Engineer: The site on this bacterial DUF4864 domain-containing protein mixes greasy helix and strand surfaces with several arginines. How does an antibody Fv cover the nonpolar parts while accommodating those charges?

The target: MTCTPLPTTTASTGVKCRSAVALFVALGFTAAPVAMPTDAHAAREAHIEAEQKAASVAHHDLVAIQQVIREQMAAFSADDAQAAFKYATPMVQKRFGNADKFFAMVKTGYAPLYRARMVSFHLAKPDRGNEDAIIQSVIIQGPTGLLVNALYRMVRMDGGEWRIAGCVLRQSEEMAL

The starting Fv, numbered sequentially along each chain: VH: QVQLVQSGAEVKKPGSSVKVSCKASGGSIRDIDISWVRQAPGQGLEWMGWINPFFGLENYAQKFQGRVIITADESSNTAYMELNSLKSEDTAVYYCAKFLNPGGGIFKKLEQLALDIWGQGTMVTVSS VL: DIVLTQTPLSLPVSLGDQASISCRSSQSVLDFNGINVLHWYLQKPGQSPKLLIYKASNRASGVPDRFSGSGSGTDFTLKISRVEAEDLGVYFCSQSLSGGSHTFGAGTKLELK

Predicted starting complex, target first:
């Protein structure tokens, strides 16, 4: 609950934004809280508002997406490879061939996802304007206590359910949380 | 099985731009993360930036921020590196290279990415 | 930025010699899994670089077992047990810890005496 917005990978330099967004464009920390001439200030505020609006994801989709991620992580903790594999898209399933190969890859290469201590959901946005493909940012505390930043690409299937199309992990710069 | 073939050598004047192409075969560019690395004559390797087309992510070395644009086009299966405002010190061989990814581009860890397949290089000469 | 310092910059050898090249990192290159994200490349004259060793000690496909990598944290070594003519060229170490951002060592030229 004390997790704050992530600074995103596309951060601008020299300006700090504490409350806007942990966007990979660094939108959230390049926002201009600084006093500006009236015309420039108004234009900057309008630009920030448009970006935030464009990044919006419907609440019911957020709930569904986050539930899928939680359920897959619970399946990892239960050593239930078939259940975990089921949350992946058909493309991911084809790429790995079977659930056991997929789960082995997770345990050996993505250790923070296996029996994670904590999961904190952060900004979610449509992938390049596609409302059926959402990038969900997640802070994961692995079993050793190490924090990682995960980006999940979530895809809405024809039946309306969300599935995991991919995941990128990187070491969190906020290791001292 | 992935192969990367780059566009041919170019001679450019200072102040102009160059756009080097890197065509992939044996795999979809969408699933291939591409890094661009240059090498000035007689010198070492210098990383310029990378693109992850699947997630729509890109990252540039500080030195090139604002002058380099890296893109990927799924329809032609080609990545591009455009370098603007060329100077004589930009004379170099420019390489594209693919990141090694055990998860096939879908599941990855950015820290563990080595460059396993390299293009043949594109000589760019900047002279008046 | 993480700086990689290679020594020596030039390594004259006779064929059949053992060769050893050092790469020292300005800070640890261990990732969140405790893996050293340090790689080695060979560039032969007139060619593109080729990956030799990834993650400190793993040989890339097709790389002969006379090449071995070792080390941890900040100090890394590439060894060639018996140098062959095809091994001549420039060796680069590289790190990718910062989210795929790469830095390279300055290179070590392995050349005949």
């Amino acid at each position: 609950m004390t997790c704050t917005p992530l600074p995103t990978t596309t951060a601008s330099t020299g300006v700090k934004c504490r409350s806007a967004v942990a966007l990979f464009v660094a939108l959230g920390f390049t926002a201009a809280p600084v006093a500006m001439p009236t015309d420039a200030h108004a234009a900057r505020e309008a630009h920030i508002e448009a970006e935030q609006k464009a990044a919006s994801v419907a609440h019911h989709d957020l709930v569904a997406i986050q539930q899928v991620i939680r359920e897959q992580m619970a399946a990892f903790s239960a050593d239930d490879a078939q259940a975990a594999f089921k949350y992946a898209t058909p493309m991911v399933q084809k790429r790995f061939g079977n659930a056991d190969k997929f789960f082995a890859m997770v345990k050996t290469g993505y250790a923070p996802l296996y029996r994670a201590r904590m999961v904190s959901f952060h900004l979610a946005k449509p992938d390049r304007g596609n409302e059926d493909a959402i990038i969900q940012s997640v802070i994961i505390q692995g079993p050793t206590g190490l924090l990682v930043n995960a980006l999940y690409r979530m895809v809405r299937m024809d039946g309306g359910e969300w599935r995991i199309a991919g995941c990128v992990l990187r070491q969190s710069e906020e290791m001292a949380l | 099985q992935v192969q990367l073939v780059q566009s041919g050598a170019e001679v450019k004047k200072p102040g102009s731009s160059v756009k080097v192409s890197c065509k992939a075969s044996g795999g979809s560019i969408r699933d291939i993360d591409i890094s661009w690395v240059r090498q000035a004559p007689g010198q070492g390797l210098e990383w310029m930036g990378w693109i992850n087309p699947f997630f729509g992510l890109e990252n540039y070395a500080q030195k090139f921020q604002g002058r380099v644009i890296i893109t990927a086009d799924e329809s032609s299966n080609t990545a591009y590196m455009e370098l603007n405002s060329l100077k004589s010190e930009d004379t170099a061989v420019y390489y594209c290279a693919k990141f090694l990814n055990p998860g096939g581009g879908i599941f990855k860890k950015l820290e563990q990415l080595a460059l396993d397949i390299w293009g043949q290089g594109t000589m760019v000469t900047v002279s008046s | 930025d993480i700086v990689l310092t290679q020594t020596p910059l030039s390594l004259p050898v006779s064929l059949g010699d053992q060769a050893s090249i050092s790469c020292r990192s300005s800070q640890s290159v261990l990732d969140f899994n405790g893996i050293n994200v340090l790689h080695w490349y060979l560039q032969k004259p007139g060619q593109s670089p080729k990956l030799l060793i990834y993650k400190a000690s793993n040989r890339a496909s097709g790389v002969p077992d006379r090449f071995s990598g070792s080390g941890s944290g900040t100090d890394f070594t590439l060894k060639i047990s018996r140098v062959e003519a095809e091994d001549l060229g420039v060796y680069f170490c590289s790190q990718s810890l910062s989210g795929g951002s790469h830095t390279f060592g300055a290179g070590t030229k392995l050349e005949l005496k």

Analyst: All structures and outcomes here are computed, and none is confirmed by experiment. Initially, VH CDR-H3 pairs its backbone with target Cys167 and Leu169, while CDR-H2 and VL CDR-L1 cover neighboring surfaces.

Engineer: Take VH L110S with VL F32T. VH Leu110 rests on target Val168 and hydrogen-bonds to Leu169; VL Phe32 covers target Pro112, Val148 and Leu169. How does engagement change?

Analyst: It is predicted to weaken, so the starting design remains the baseline. The variant has no reliable modelled placement. Shrinking two hydrophobic side chains plausibly costs buried surface, but their shares cannot be separated.

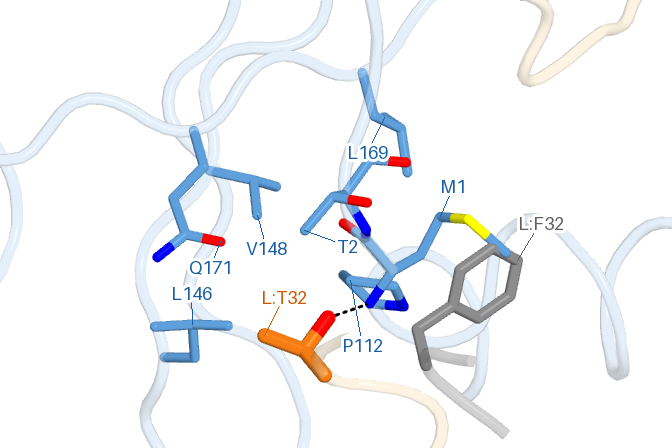
VL F32T near target Pro112, Val148 and Leu169, with the old side chain gray, the new one orange and target residues blue. In every panel, a dashed line is a polar contact in that particular model; the text goes by what most predictions agree on, which may be fewer bonds.

Engineer: What do VH G103F and K108V do to the complex's strength? In CDR-H3, Gly103 grazes target Arg95, while Lys108 lies against target Val168 and makes backbone bonds to Tyr110, Cys167 and Leu169.

Analyst: They strengthen it greatly in the prediction, and both enter the baseline. The pose shifts, VH Phe103 reaches target Phe96 and Met105, and VH Val108 keeps the strand pairing and Val168 contact. Valine suits extended backbones and phenylalanine adds nonpolar contact, so either could be responsible.

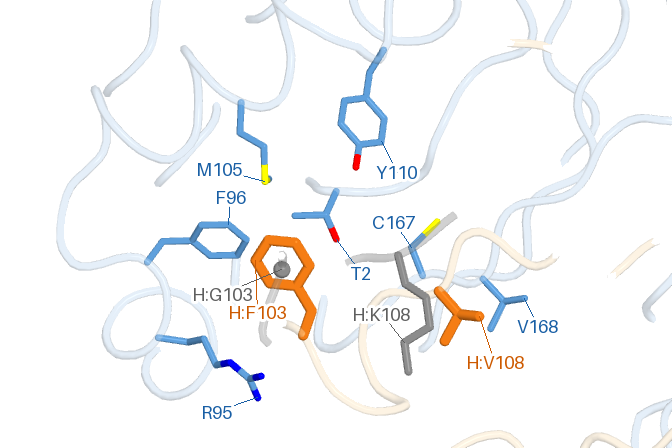
VH K108V and G103F with target Arg95, Phe96, Met105, Cys167 and Val168.

Engineer: VH Phe107 sits among target Val92, Phe96, Gly166 and Cys167. If I order F107I, should I expect better or worse binding?

Analyst: Far worse, by prediction. Isoleucine contacts target Phe96, Met105 and Tyr110, but the pose moves and VH Leu110 loses its hold on target Val168 and Leu169. The ring probably fills the space between helices and strand in a way a branched chain cannot.

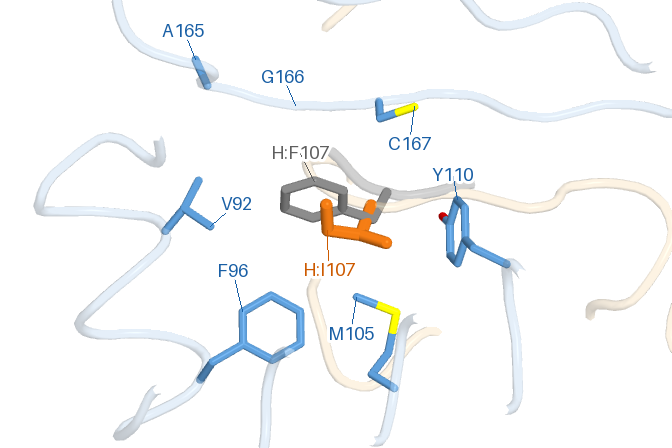
VH F107I among target Val92, Phe96, Met105, Tyr110 and Cys167.

Engineer: Categorize VH G56F with VL L97F. Gly56, in CDR-H2, skims target Ser19 and Arg128; Leu97, in CDR-L3, has no stable contact.

Analyst: Strongly affinity-reducing, as modelled. VH Phe56 leans on target Arg128 and VL Phe97 brushes Gln171, but VH Pro53 and Phe54 lose their backbone bonds to Arg128 as the pose shifts. Bulk may disturb the CDR-H2 turn, though the VL substitution could contribute.

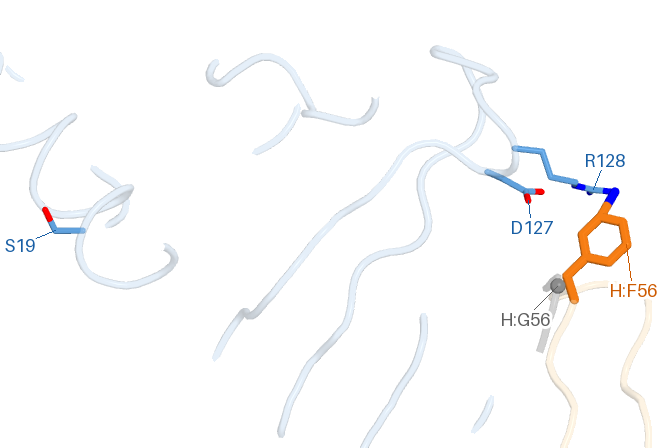
VH G56F beside target Ser19, Asp127 and Arg128.

Engineer: What is the expected outcome of VH L57Y? That CDR-H2 leucine contacts target Phe24 and Leu151.

Analyst: Binding is likely impaired relative to the baseline. The binder repositions, and tyrosine only grazes target Leu151. A longer, rigid side chain with a hydroxyl seems to fit this nonpolar spot less well.

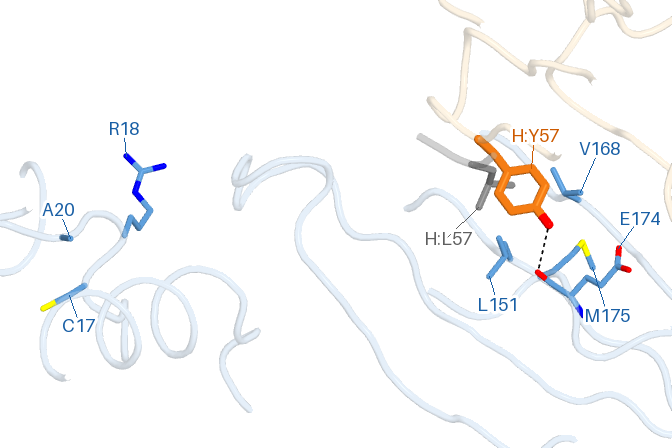
VH L57Y with target Leu151 and Val168.

Engineer: VL Asp31, in CDR-L1, makes only glancing contact with target Gln171. Which way does affinity move with D31H?

Analyst: Sharply downward in the prediction. Histidine finds no stable contact, the pose changes, and VH Leu110 again comes away from target Val168 and Leu169. The aspartate's own contact hardly explains this; it may help shape the loop.

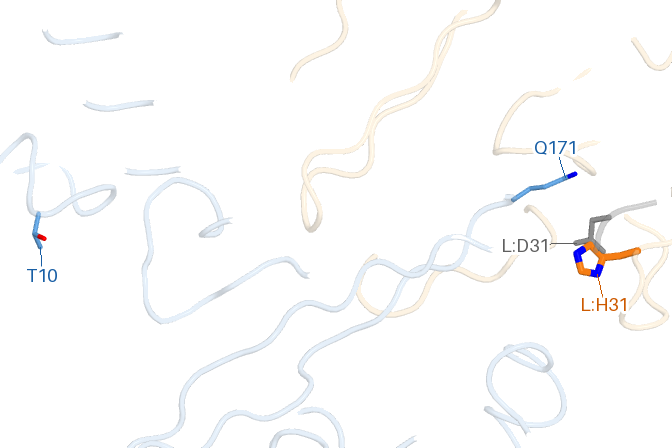
VL D31H near target Thr10 and Gln171.

Engineer: VH Asn52, in CDR-H2, has no consistent target contact. How would N52L change engagement?

Analyst: It strengthens predicted engagement greatly and joins the baseline. Leucine reaches target Val168, and in the adjusted pose VH Phe54 gains a backbone bond to target Arg153, although VH Phe55 leaves Leu151. Replacing an idle amide probably extends the hydrophobic cover over the strand.

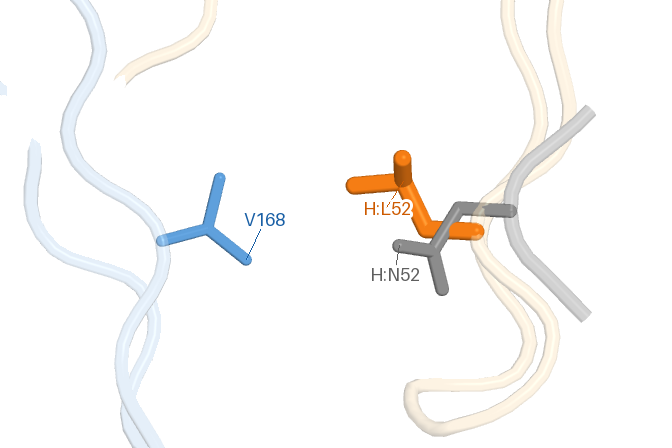
VH N52L beside target Val168.

Engineer: VH Lys109 lies along target Gly109 and Tyr110. What does K109V do to the complex's strength?

Analyst: Nothing notable is predicted, so lysine stays. Valine retains only the target Tyr110 contact, and VL Asn33 loses a bond to target Thr108. The positive charge appears dispensable here.

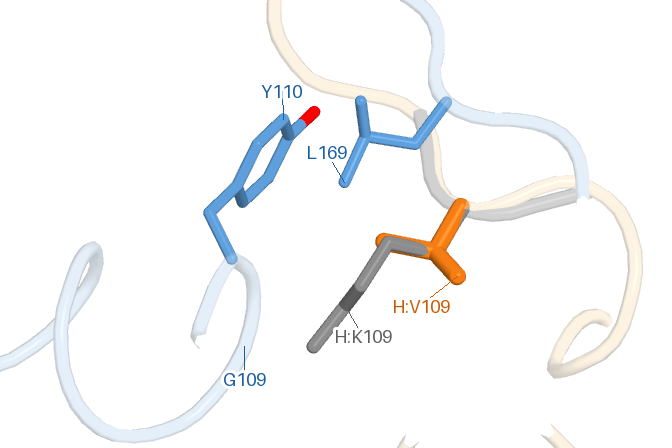
VH K109V with target Gly109, Tyr110 and Leu169, the old binder overlaid on the new pose.

Engineer: VH Glu111 touches target Arg170 and bonds to Gln171's backbone; VL Asn33 bonds to target Thr108's backbone. Would VH E111D with VL N33D bind better or worse?

Analyst: Neither; predicted binding is about the same, and the baseline stands. VH Asp111 keeps the Arg170 contact and Gln171 bond, while VL Asp33 merely brushes target Gly109. These polar contacts seem adaptable, though opposing effects could cancel.

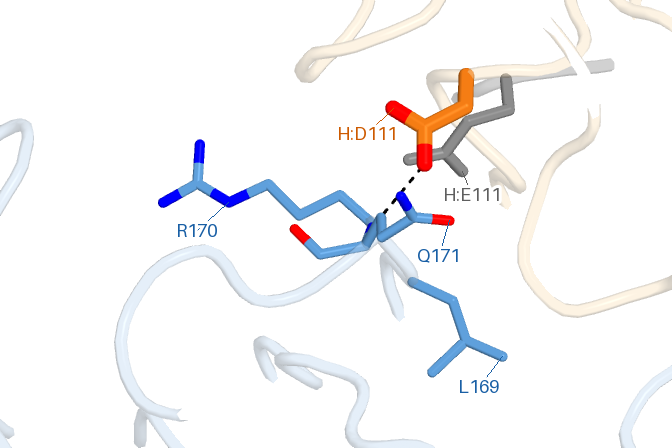
VH E111D with target Leu169, Arg170 and Gln171.

Engineer: Categorize VH L52V with V108S. Both current side chains press against target Val168, and Val108 also pairs with the strand.

Analyst: Strongly affinity-reducing in the model. VH Val52 falls short of the target, while VH Ser108 retains the backbone bonds and Val168 contact. Less hydrophobic cover is the likely cause, with serine's weaker strand preference possibly adding to it. A new salt bridge from VH Glu111 to target Arg170 does not compensate.

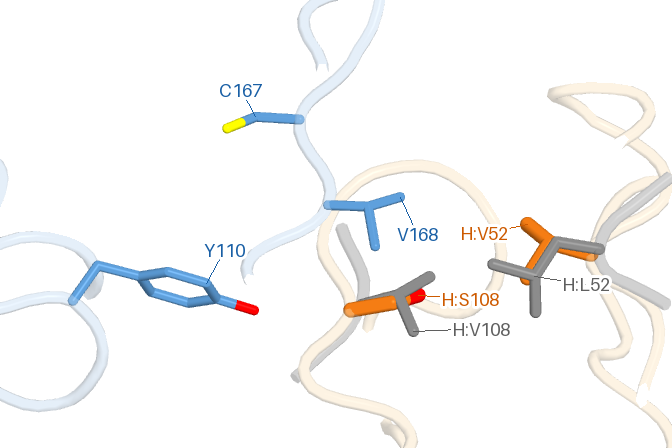
VH V108S and L52V with target Tyr110, Cys167 and Val168.

Engineer: VH Glu58, in CDR-H2, makes no lasting target contact. What is expected of E58Q?

Analyst: Binding is likely comparable, so glutamate stays. Glutamine is equally uninvolved, suggesting that this charge matters little.

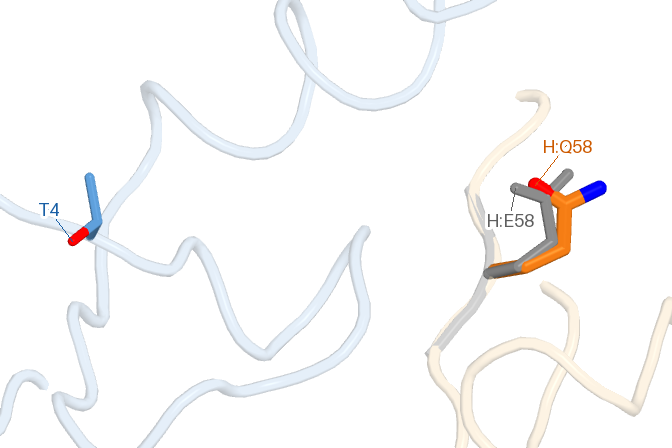
VH E58Q with target Thr4.

Engineer: Which way does affinity move with VH F103G and E111S? Phe103 contacts target Phe96 and Met105 and makes a backbone bond to Arg95; Glu111 meets target Arg170 and Gln171.

Analyst: Upward, by prediction, making this the baseline. The restored VH Gly103 only skims target Arg95, and VH Ser111 has no stable contact, so contacts don't explain the gain. The loop may sit more comfortably, but neither substitution can be credited alone. The ring at 103 is evidently not essential here.

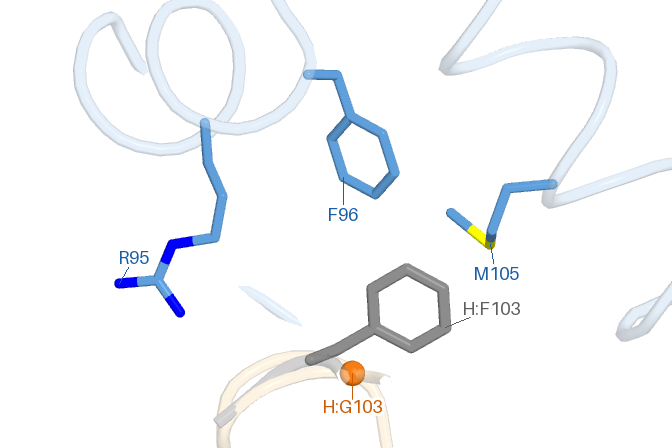
VH F103G near target Arg95, Phe96 and Met105.

Engineer: How would VH G56L with I106M change engagement? Gly56 just reaches target Asp127 and Arg128; Ile106 rests on target Arg95 and pairs with Cys167.

Analyst: Predicted engagement weakens. VH Leu56 contacts target Arg128, and VH Met106 adds target Met91 and Val92, yet VH Phe55 loses target Ile135. Both variants enlarging Gly56 fare worse, hinting that the turn needs glycine, though each carries another substitution.

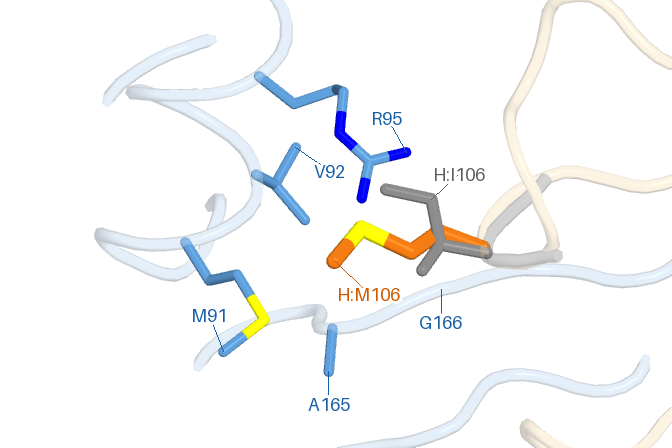
VH I106M with target Met91, Val92 and Arg95.

Engineer: What do VH D31A and F55L do to the complex's strength? Asp31, in CDR-H1, has no regular contact; Phe55 spans target Ile135, Arg153 and Gly166 through Val168.

Analyst: They weaken it greatly in the prediction. VH Ala31 stays uninvolved. VH Leu55 gains a backbone bond to target Arg153 but loses Ile135 and Cys167, and VH Phe54 leaves target Ala165. Losing the broad ring is the likelier cause, though this pairing cannot prove it.

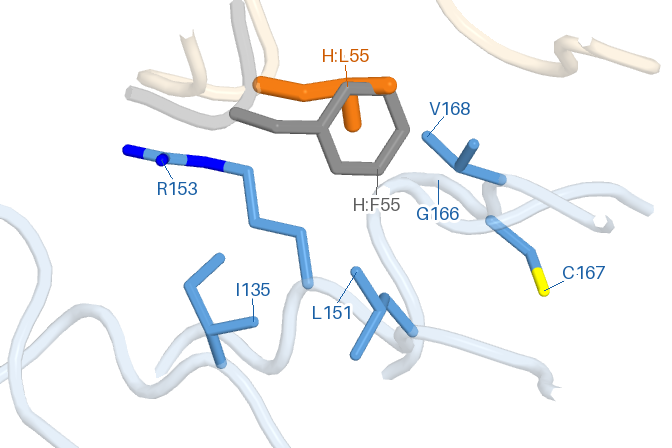
VH F55L with target Ile135, Arg153, Gly166, Cys167 and Val168.

Engineer: VL Gln27, in CDR-L1, has no persistent contact. Would Q27F bind better or worse?

Analyst: Predicted binding is about the same, so it is not kept. Phenylalanine reaches target Leu177, at the chain's end, where a possibly mobile partner may offer little anchorage.

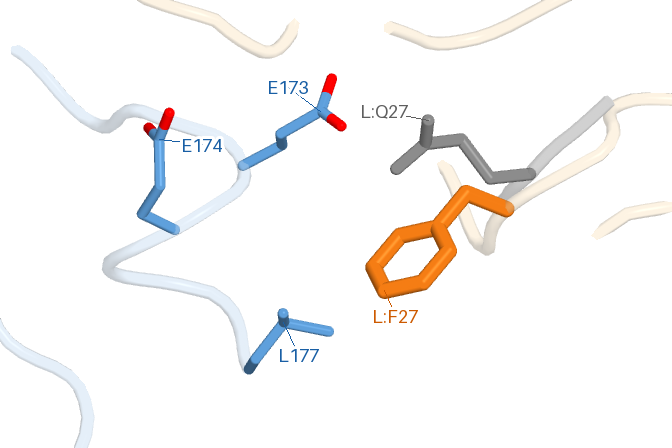
VL Q27F with target Glu173, Glu174 and Leu177.

Engineer: Which design comes out best overall?

Analyst: The one carrying VH N52L, K108V and E111S, with Gly103 restored. Its modelled interface is confident, and it is predicted to bind far better than the start.

Its sequence: VH: QVQLVQSGAEVKKPGSSVKVSCKASGGSIRDIDISWVRQAPGQGLEWMGWILPFFGLENYAQKFQGRVIITADESSNTAYMELNSLKSEDTAVYYCAKFLNPGGGIFVKLSQLALDIWGQGTMVTVSS VL: DIVLTQTPLSLPVSLGDQASISCRSSQSVLDFNGINVLHWYLQKPGQSPKLLIYKASNRASGVPDRFSGSGSGTDFTLKISRVEAEDLGVYFCSQSLSGGSHTFGAGTKLELK

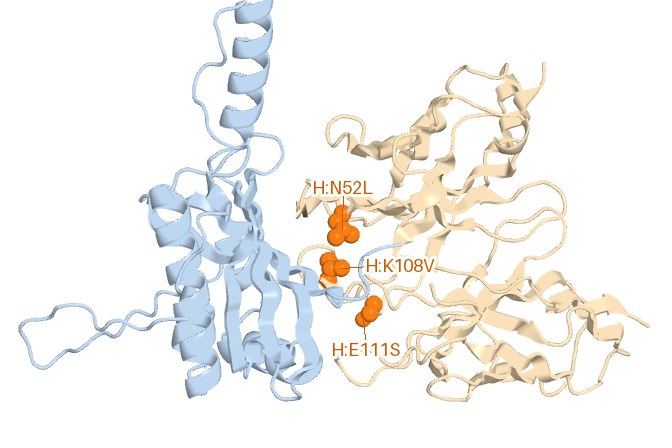
The final complex, with the target pale blue, the binder pale orange and side chains differing from the start as orange spheres.

Engineer: So what does this target want from a binder?

Analyst: The predictions favor backbone pairing of VH Ile106, Val108 and Leu110 with target Cys167 and Leu169, surrounded by well-fitted hydrophobic side chains. The clearest preferences are an aromatic ring at VH 107 against the helices, leucine at VH 52 reaching target Val168, and leucine over tyrosine at VH 57. Paired substitutions also support keeping VH Phe55, Val108 and Leu110, and VL Phe32.

They favor retaining VL Asp31 and probably VH Gly56, while VH 58, 109 and 111 and VL 27 look more tolerant. Avoid shrinking the central hydrophobic residues or crowding the CDR-H2 turn, and do not expect an extra peripheral contact to make up for disturbing the strand pairing.